Mutating a minibinder against biotin carboxyl carrier protein

Our target was the biotin carboxyl carrier protein of acetyl-CoA carboxylase, from the PVC group.

Its sequence was: MKKNDLSVFEIEKDGFRLKLQKDPATQSAAATSPAGSSPSQTETTISETAPSTPQSVESLLLREIVSPMVGTFYRSGSPDGPPFVDVGKTVTEDTVVCIIEAMKVMNEIKAETGGVIAEVVAENGKPVQFGQVLFRVR

The starting minibinder was: SHFMRYYRRRFRRMSEREMRRLTREFEGNYEALREFMRDLVEEYRPILGEEVQAYWDRFLAEGEAGAIATLQNFHFFVRQRLQ

In silico complex, binder last:
Amino acid sequence: MKKNDLSVFEIEKDGFRLKLQKDPATQSAAATSPAGSSPSQTETTISETAPSTPQSVESLLLREIVSPMVGTFYRSGSPDGPPFVDVGKTVTEDTVVCIIEAMKVMNEIKAETGGVIAEVVAENGKPVQFGQVLFRVR
Amino acid sequence: SHFMRYYRRRFRRMSEREMRRLTREFEGNYEALREFMRDLVEEYRPILGEEVQAYWDRFLAEGEAGAIATLQNFHFFVRQRLQ
């Protein structure tokens, strides 16, 4: 009874289901976006070009390079240096793609997948969390 | 526990997905997390040296609020050194 506190009865606690069903993120994402479209300069420019072409579908097919640690994201190994990768660069599993700094140590992060960098998602000099998407790869 | 011993043996080879699952098991249970981290530090200090102590010191300094992040960073450190 006591060590089974993990299993059966905890599962019916809404902790799991409630958090997953609390995907009101779907609702807020949809509802909030249109409200922000007032800065329509962007919308106006794009509307004629790709209204029916969902770029998001292409993004969903991409593989992701995620942060294996918590720290500060840097695109280059030195302040003066070029970024390790940019959109269009071919990477392999062993290609260094960025630095994550923690505890004053600069940690080189490898792609761990092969392909071509399609997007740089993380921002240089900003904190990143474990599992946060850093790059997308086709 | 058997769960903790299983993951301690796998620690250096755990995938990010396994690490995420492990850290979820520790949410709300700082005492279990602290015991797990302590056992890891004791296991890896003779292998990897003084840098392991810095992770233990950070873990204690951050308390419950930063404990999961410190464990995640320790995992990356161990993987980097023992790959």
């Amino acid at each position: 009874m006591k060590k089974n506190d993990l299993s059966v009865f905890e599962i019916e606690k809404d902790g799991f289901r409630l958090k997953l069903q609390k995907d009101p993120a779907t609702q807020s994402a949809a509802a909030t976006s249109p409200a922000g479209s007032s800065p329509s300069q962007t919308e106006t420019t794009i509307s004629e070009t790709a209204p029916s072409t969902p770029q998001s579908v292409e993004s969903l097919l991409l593989r992701e390079i995620v942060s294996p640690m918590v720290g500060t994201f840097y695109r280059s190994g030195s302040p003066d240096g070029p970024p390790f990768v940019d959109v269009g660069k071919t990477v392999t599993e062993d290609t260094v793609v960025c630095i994550i700094e923690a505890m004053k140590v600069m940690n080189e992060i490898k792609a761990e997948t092969g392909g071509v960098i399609a997007e740089v998602v993380a921002e240089n000099g900003k904190p990143v969390q474990f599992g946060q998407v850093l790059f997308r790869v086709r | 526990s058997h769960f903790m011993r299983y993951y301690r043996r796998r620690f250096r080879r755990m995938s990010e997905r396994e690490m995420r699952r492990l850290t979820r098991e520790f949410e709300g249970n700082y005492e279990a997390l602290r015991e797990f981290m302590r056992d890891l530090v004791e296991e890896y200090r003779p292998i990897l040296g003084e840098e392991v102590q810095a992770y233990w010191d950070r873990f204690l300094a951050e308390g419950e609020a930063g404990a999961i992040a410190t464990l995640q960073n320790f995992h990356f450190f161990v993987r980097q050194r023992l790959q």

Every structure and binding outcome here was predicted by computation, and none was measured in an assay.

The first candidate carried N73->L and F76->K, both in the binder's fifth helix. N73 had rested against target M69 and V70, hydrogen bonding to the V70 backbone, while F76 had lain against target P68, M69, N107 and I109. Predicted binding was far worse than that of the parent sequence, our best design so far. No reliable pose emerged. Leucine cannot make that hydrogen bond, and lysine brings charge to a largely nonpolar patch, so either could have been responsible.

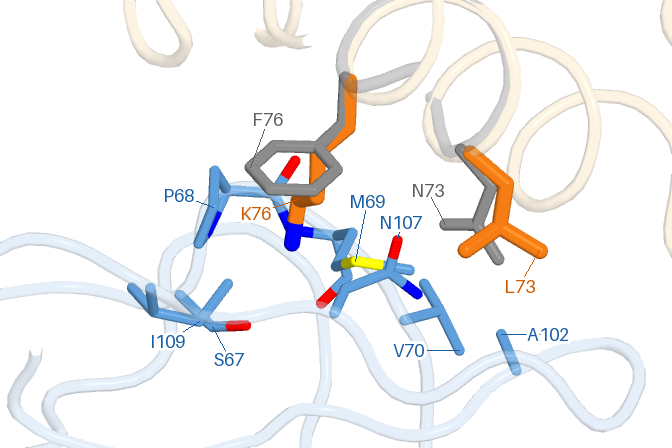
N73->L and F76->K are overlaid on the parent pose near target P68, M69, V70, N107 and I109, with old side chains gray, new ones orange and target residues blue. Here and below, any dashes link polar atoms that lie close in one sampled model; the text counts only contacts that most of the models share.

The next candidate paired N73->Q with R79->Y, replacing the asparagine at target M69 and V70 and a fifth-helix arginine that had grazed target E112. Modeling suggested that the binder lost much of its affinity, and its placement became uncertain. Glutamine keeps the amide but is longer, which may have spoiled the backbone hydrogen bond, although the tyrosine could also have hurt.

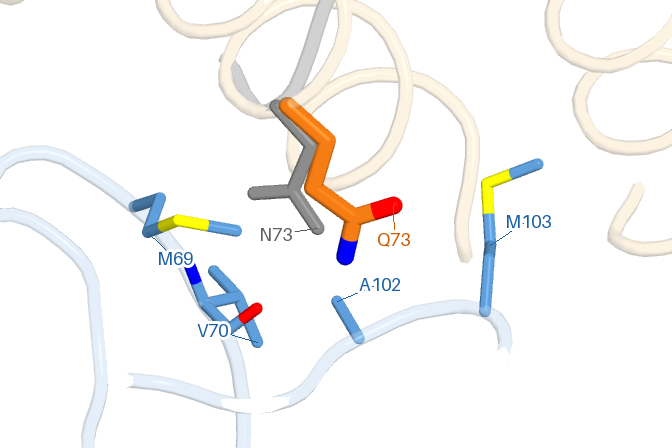
N73->Q is overlaid on the parent pose near target M69, V70, A102 and M103.

Then came A54->F in the fourth helix, where alanine had just brushed target M103. Relative to the parent sequence, this made a poorer predicted binder, with no dependable pose. Perhaps the bulky ring did not fit at this edge of the interface.

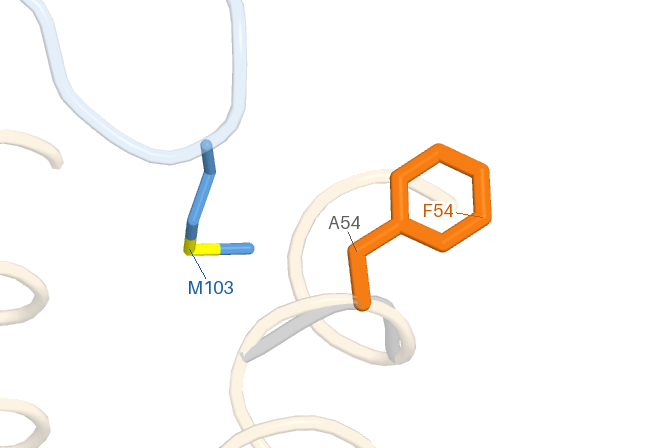
A54->F is overlaid on the parent pose beside target M103.

Another candidate changed that same alanine beside target M103, with A54->E. This mutation was predicted to spare affinity. The pose shifted, and glutamate touched M103 only lightly. The position apparently accepted a flexible polar side chain more readily than a ring. With no gain, the parent sequence stayed.

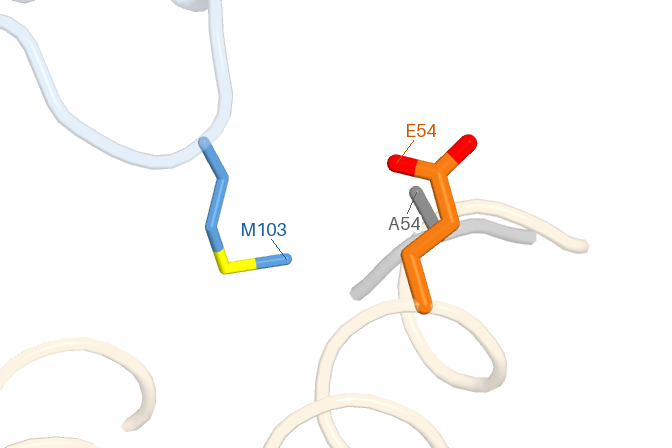
A54->E is shown beside target M103.

Next were M19->I and F76->L. M19, in the second helix, had leaned on target F130, and F76 had covered the target patch around P68 and I109. Carrying both, the candidate was expected to be a far weaker binder than the parent sequence. It had no trustworthy pose. Leucine may have covered too little of the patch, or branched isoleucine may have lacked methionine's reach.

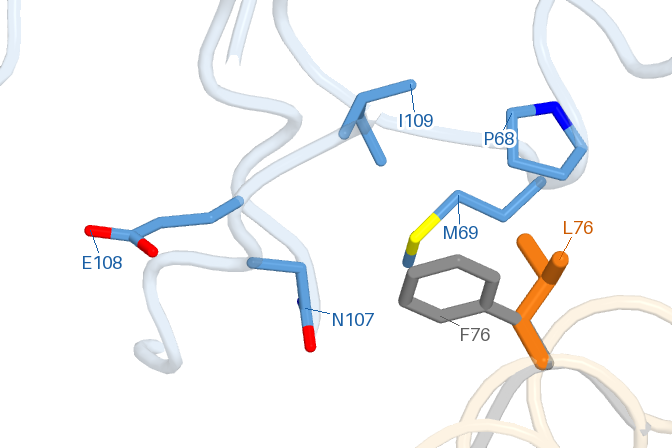
F76->L is overlaid on the parent pose near target P68, M69, N107 and I109.

The mutation Q80->G replaced a fifth-helix glutamine that had skimmed target E108. Computed binding was worse than that of the parent sequence. The binder moved, and glycine made no lasting target contact. Glycine tends to destabilize helices, though losing the polar side chain might also have mattered.

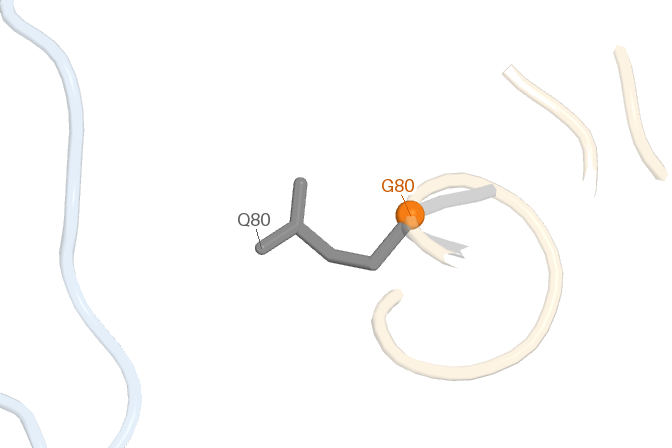
Q80->G is shown with the old binder laid onto the new pose.

Next door, R79->D reversed the charge of the arginine that had grazed target E112. Modeling suggested that the binder retained its affinity, and the parent sequence stayed. In a shifted pose, aspartate had no consistent target partner, so the arginine's contact had probably contributed little.

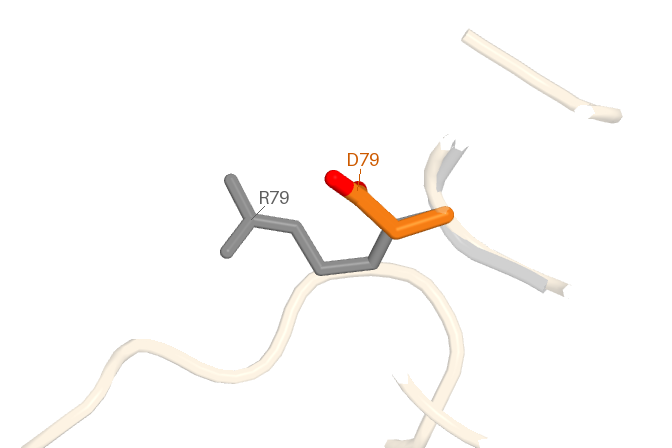
R79->D is shown with the old binder laid onto the new pose.

The following candidate combined Q72->W and Q83->G. Q72, in the fifth helix, had pressed against target F130, and Q83, at the binder's tail, had just reached target K110. Relative to the parent sequence, the pair made a much poorer predicted binder. No convincing pose was found. Tryptophan may have crowded F130, but we cannot separate its effect from the glycine's.

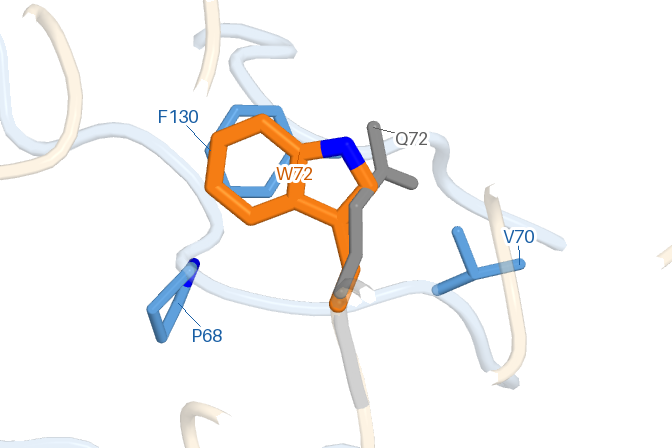
Q72->W is overlaid on the parent pose near target P68, V70 and F130.

Back in the fourth helix, Y55->K replaced a tyrosine that had nestled against target M103. The mutation severely compromised predicted affinity and left the pose undetermined. Aromatic rings pair well with methionine, and charged lysine was probably a poor substitute for that broad surface.

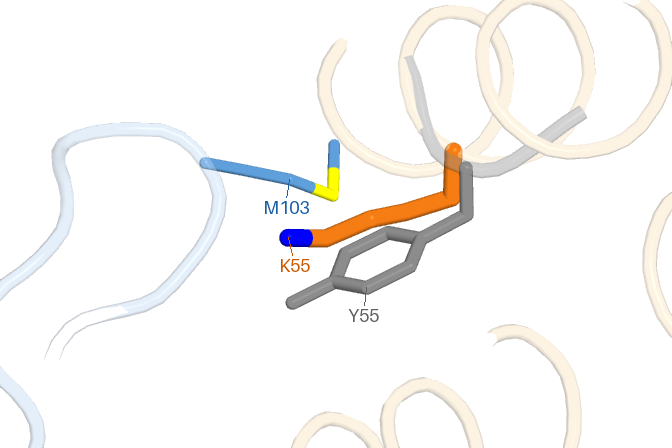
Y55->K is overlaid on the parent pose beside target M103.

Then we had R58->E with T70->V. R58, in the fourth helix, had also contacted target M103, while T70, in the fifth, had no regular target partner. Carrying these, the candidate was predicted to be a stronger binder than the parent sequence, and it became the new parent. The pose shifted, with E58 still against M103 and binder V70 still without a steady partner. Those contacts did not explain the gain, which could have come from either mutation.

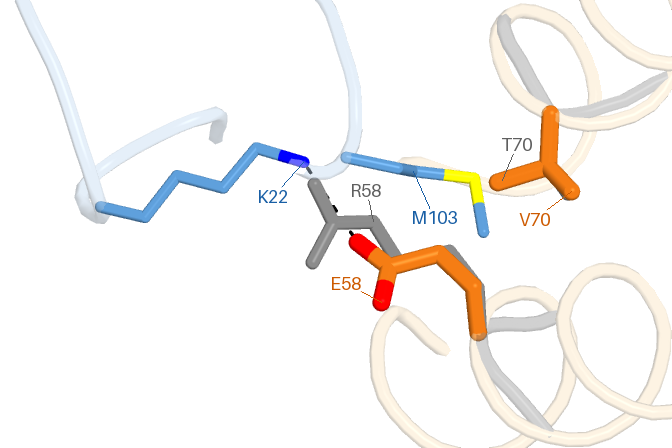
R58->E and T70->V are shown with target K22 and M103, the old binder laid onto the new pose.

On that background came M4->I and M19->Y. M4, in the first helix, had made no persistent target contact, whereas M19 had leaned on target F130. Predicted binding was far worse than that of the parent sequence, and the binder could not be placed reliably. Both candidates that replaced M19 had now fared badly, hinting that flexible methionine suited this spot, although each carried a second mutation.

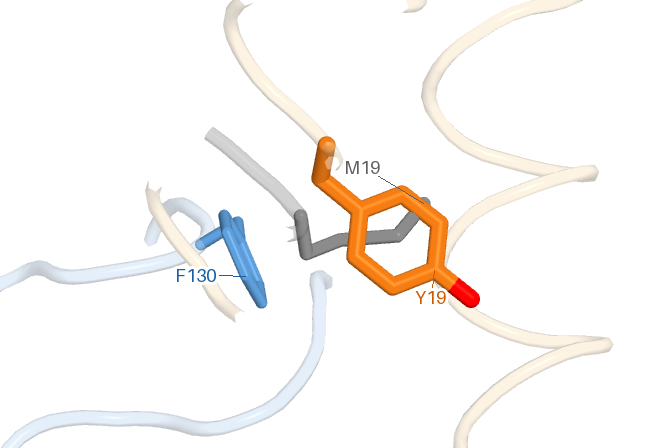
M19->Y is shown beside target F130.

Also in the second helix, E16->F replaced a glutamate that by now lay against target V66 and F130. Modeling suggested that the binder gained affinity, and the mutation was carried forward. In the adjusted pose, phenylalanine kept those contacts and added target G131. A nonpolar ring probably matched this greasy surface better than a carboxylate had.

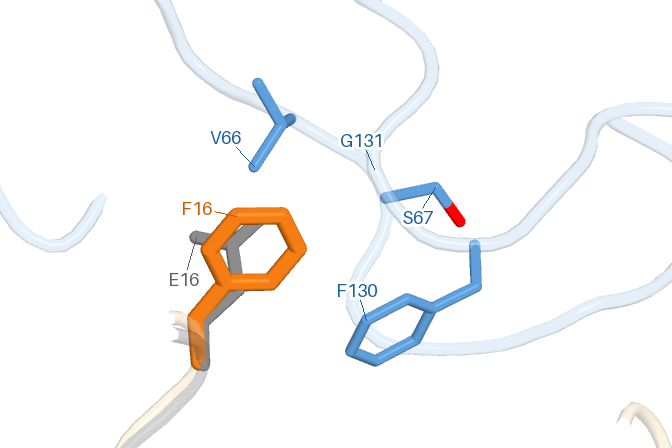
E16->F is shown with target V66, S67, F130 and G131, the old binder laid onto the new pose.

The next candidate, Q72->L, changed the fifth-helix glutamine resting on target F130. Relative to the parent sequence, this made a poorer predicted binder. Leucine still met F130, but the pose moved and binder M19 lost its own contact with that ring. Taken with the earlier tryptophan, this suggested that glutamine's shape or polarity fitted here better than a hydrophobic replacement.

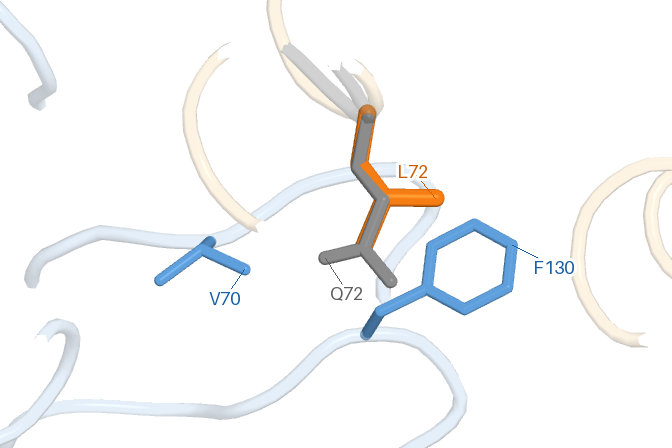
Q72->L is shown with target V70 and F130, the old binder laid onto the new pose.

Then T23->S trimmed a second-helix threonine that had no sustained contact with the target. The mutation boosted predicted affinity and joined the parent sequence. The pose shifted, but serine made no sustained contact either, so the contacts left this gain unexplained.

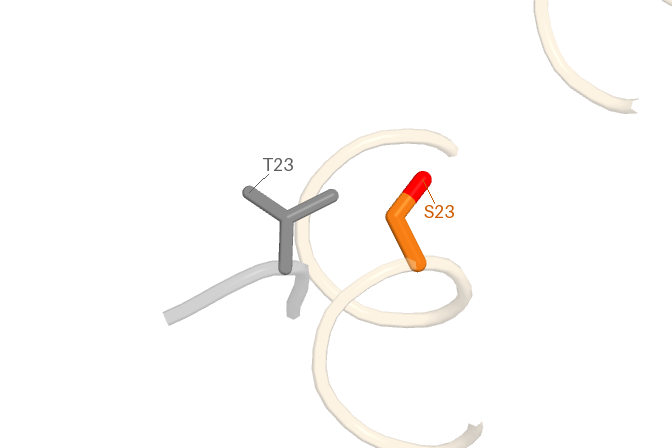
T23->S is shown, with no target residue close enough to draw.

With Q80->L, we returned to the glutamine that had skimmed target E108. Carrying it, the candidate was expected to be a far weaker binder than the parent sequence. The binder moved, and leucine found no stable target partner. Because leucine favors helices, helix destabilization was unlikely to explain both this result and the glycine's. The polar glutamine itself may have mattered more than its faint contact implied.

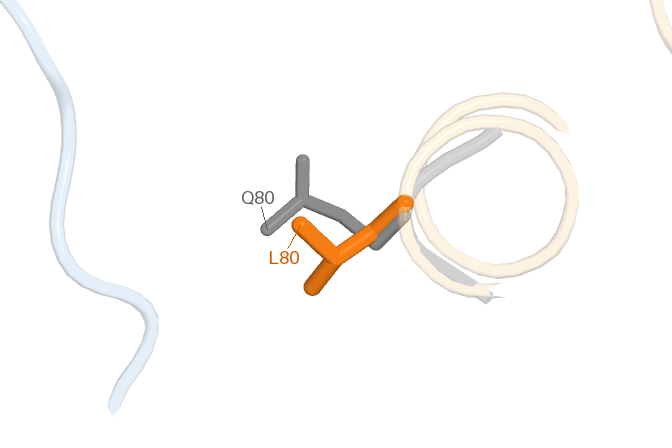
Q80->L is shown with the old binder laid onto the new pose.

The mutation R17->E reversed a charge in the binder's second helix, where arginine had not steadily engaged the target. Predicted binding was on par with that of the parent sequence, which was kept. The pose shifted and glutamate likewise stayed unengaged, suggesting that charge here mattered little.

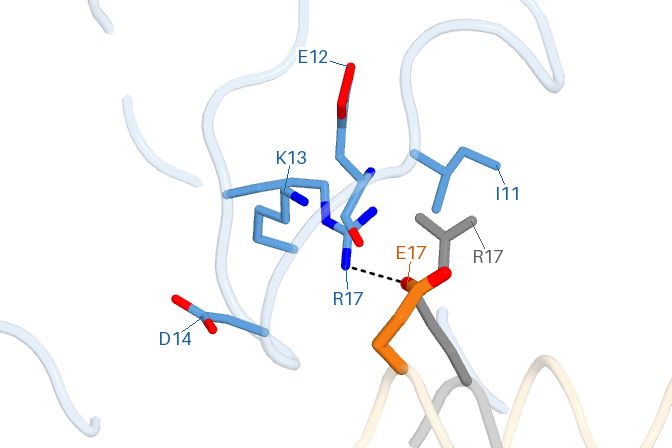
Binder R17->E is shown near target I11, E12, K13, D14 and the target's own R17.

The best design overall thus carried E16->F, T23->S, R58->E and T70->V. It was predicted to bind far better than the starting design, with a confidently modeled interface.

Its sequence was: SHFMRYYRRRFRRMSFREMRRLSREFEGNYEALREFMRDLVEEYRPILGEEVQAYWDEFLAEGEAGAIAVLQNFHFFVRQRLQ

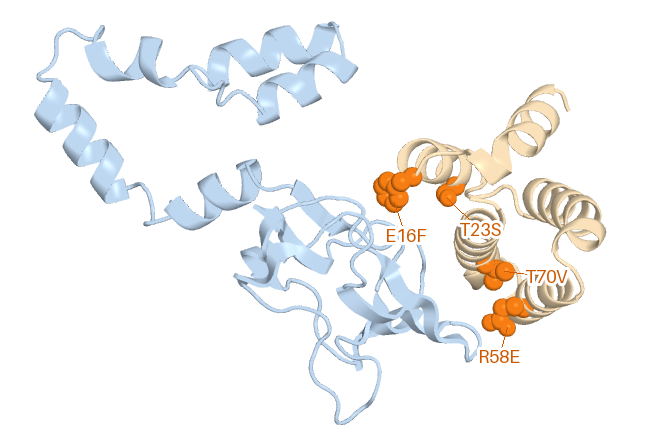
The whole final complex is shown with the target pale blue, the binder pale orange and side chains that differ from the start as orange spheres.

So what did this target want from a binder? Around target V66, F130 and G131, the predictions favored an aromatic ring at binder position 16, with binder M19, R20 and Q72 also gathered on F130. At target M103, they favored the binder's aromatic Y55, with E58 alongside. Between these sites, binder A69 lay on target V70, the short amide of binder N73 bonded to that valine's backbone, and the ring of binder F76 covered target P68, M69, N107 and I109. The case for keeping binder M19, N73 and F76 rested on their contacts and on paired mutations, and binder E58 and V70 were only ever introduced together.

Away from the main contacts, the predictions favored serine at binder position 23 and glutamine at 80, and tolerated glutamate at 17 or 54 and aspartate at 79. They argued against lysine at 55, a bulky ring at 54, hydrophobic replacements at 72, and glycine or leucine at 80.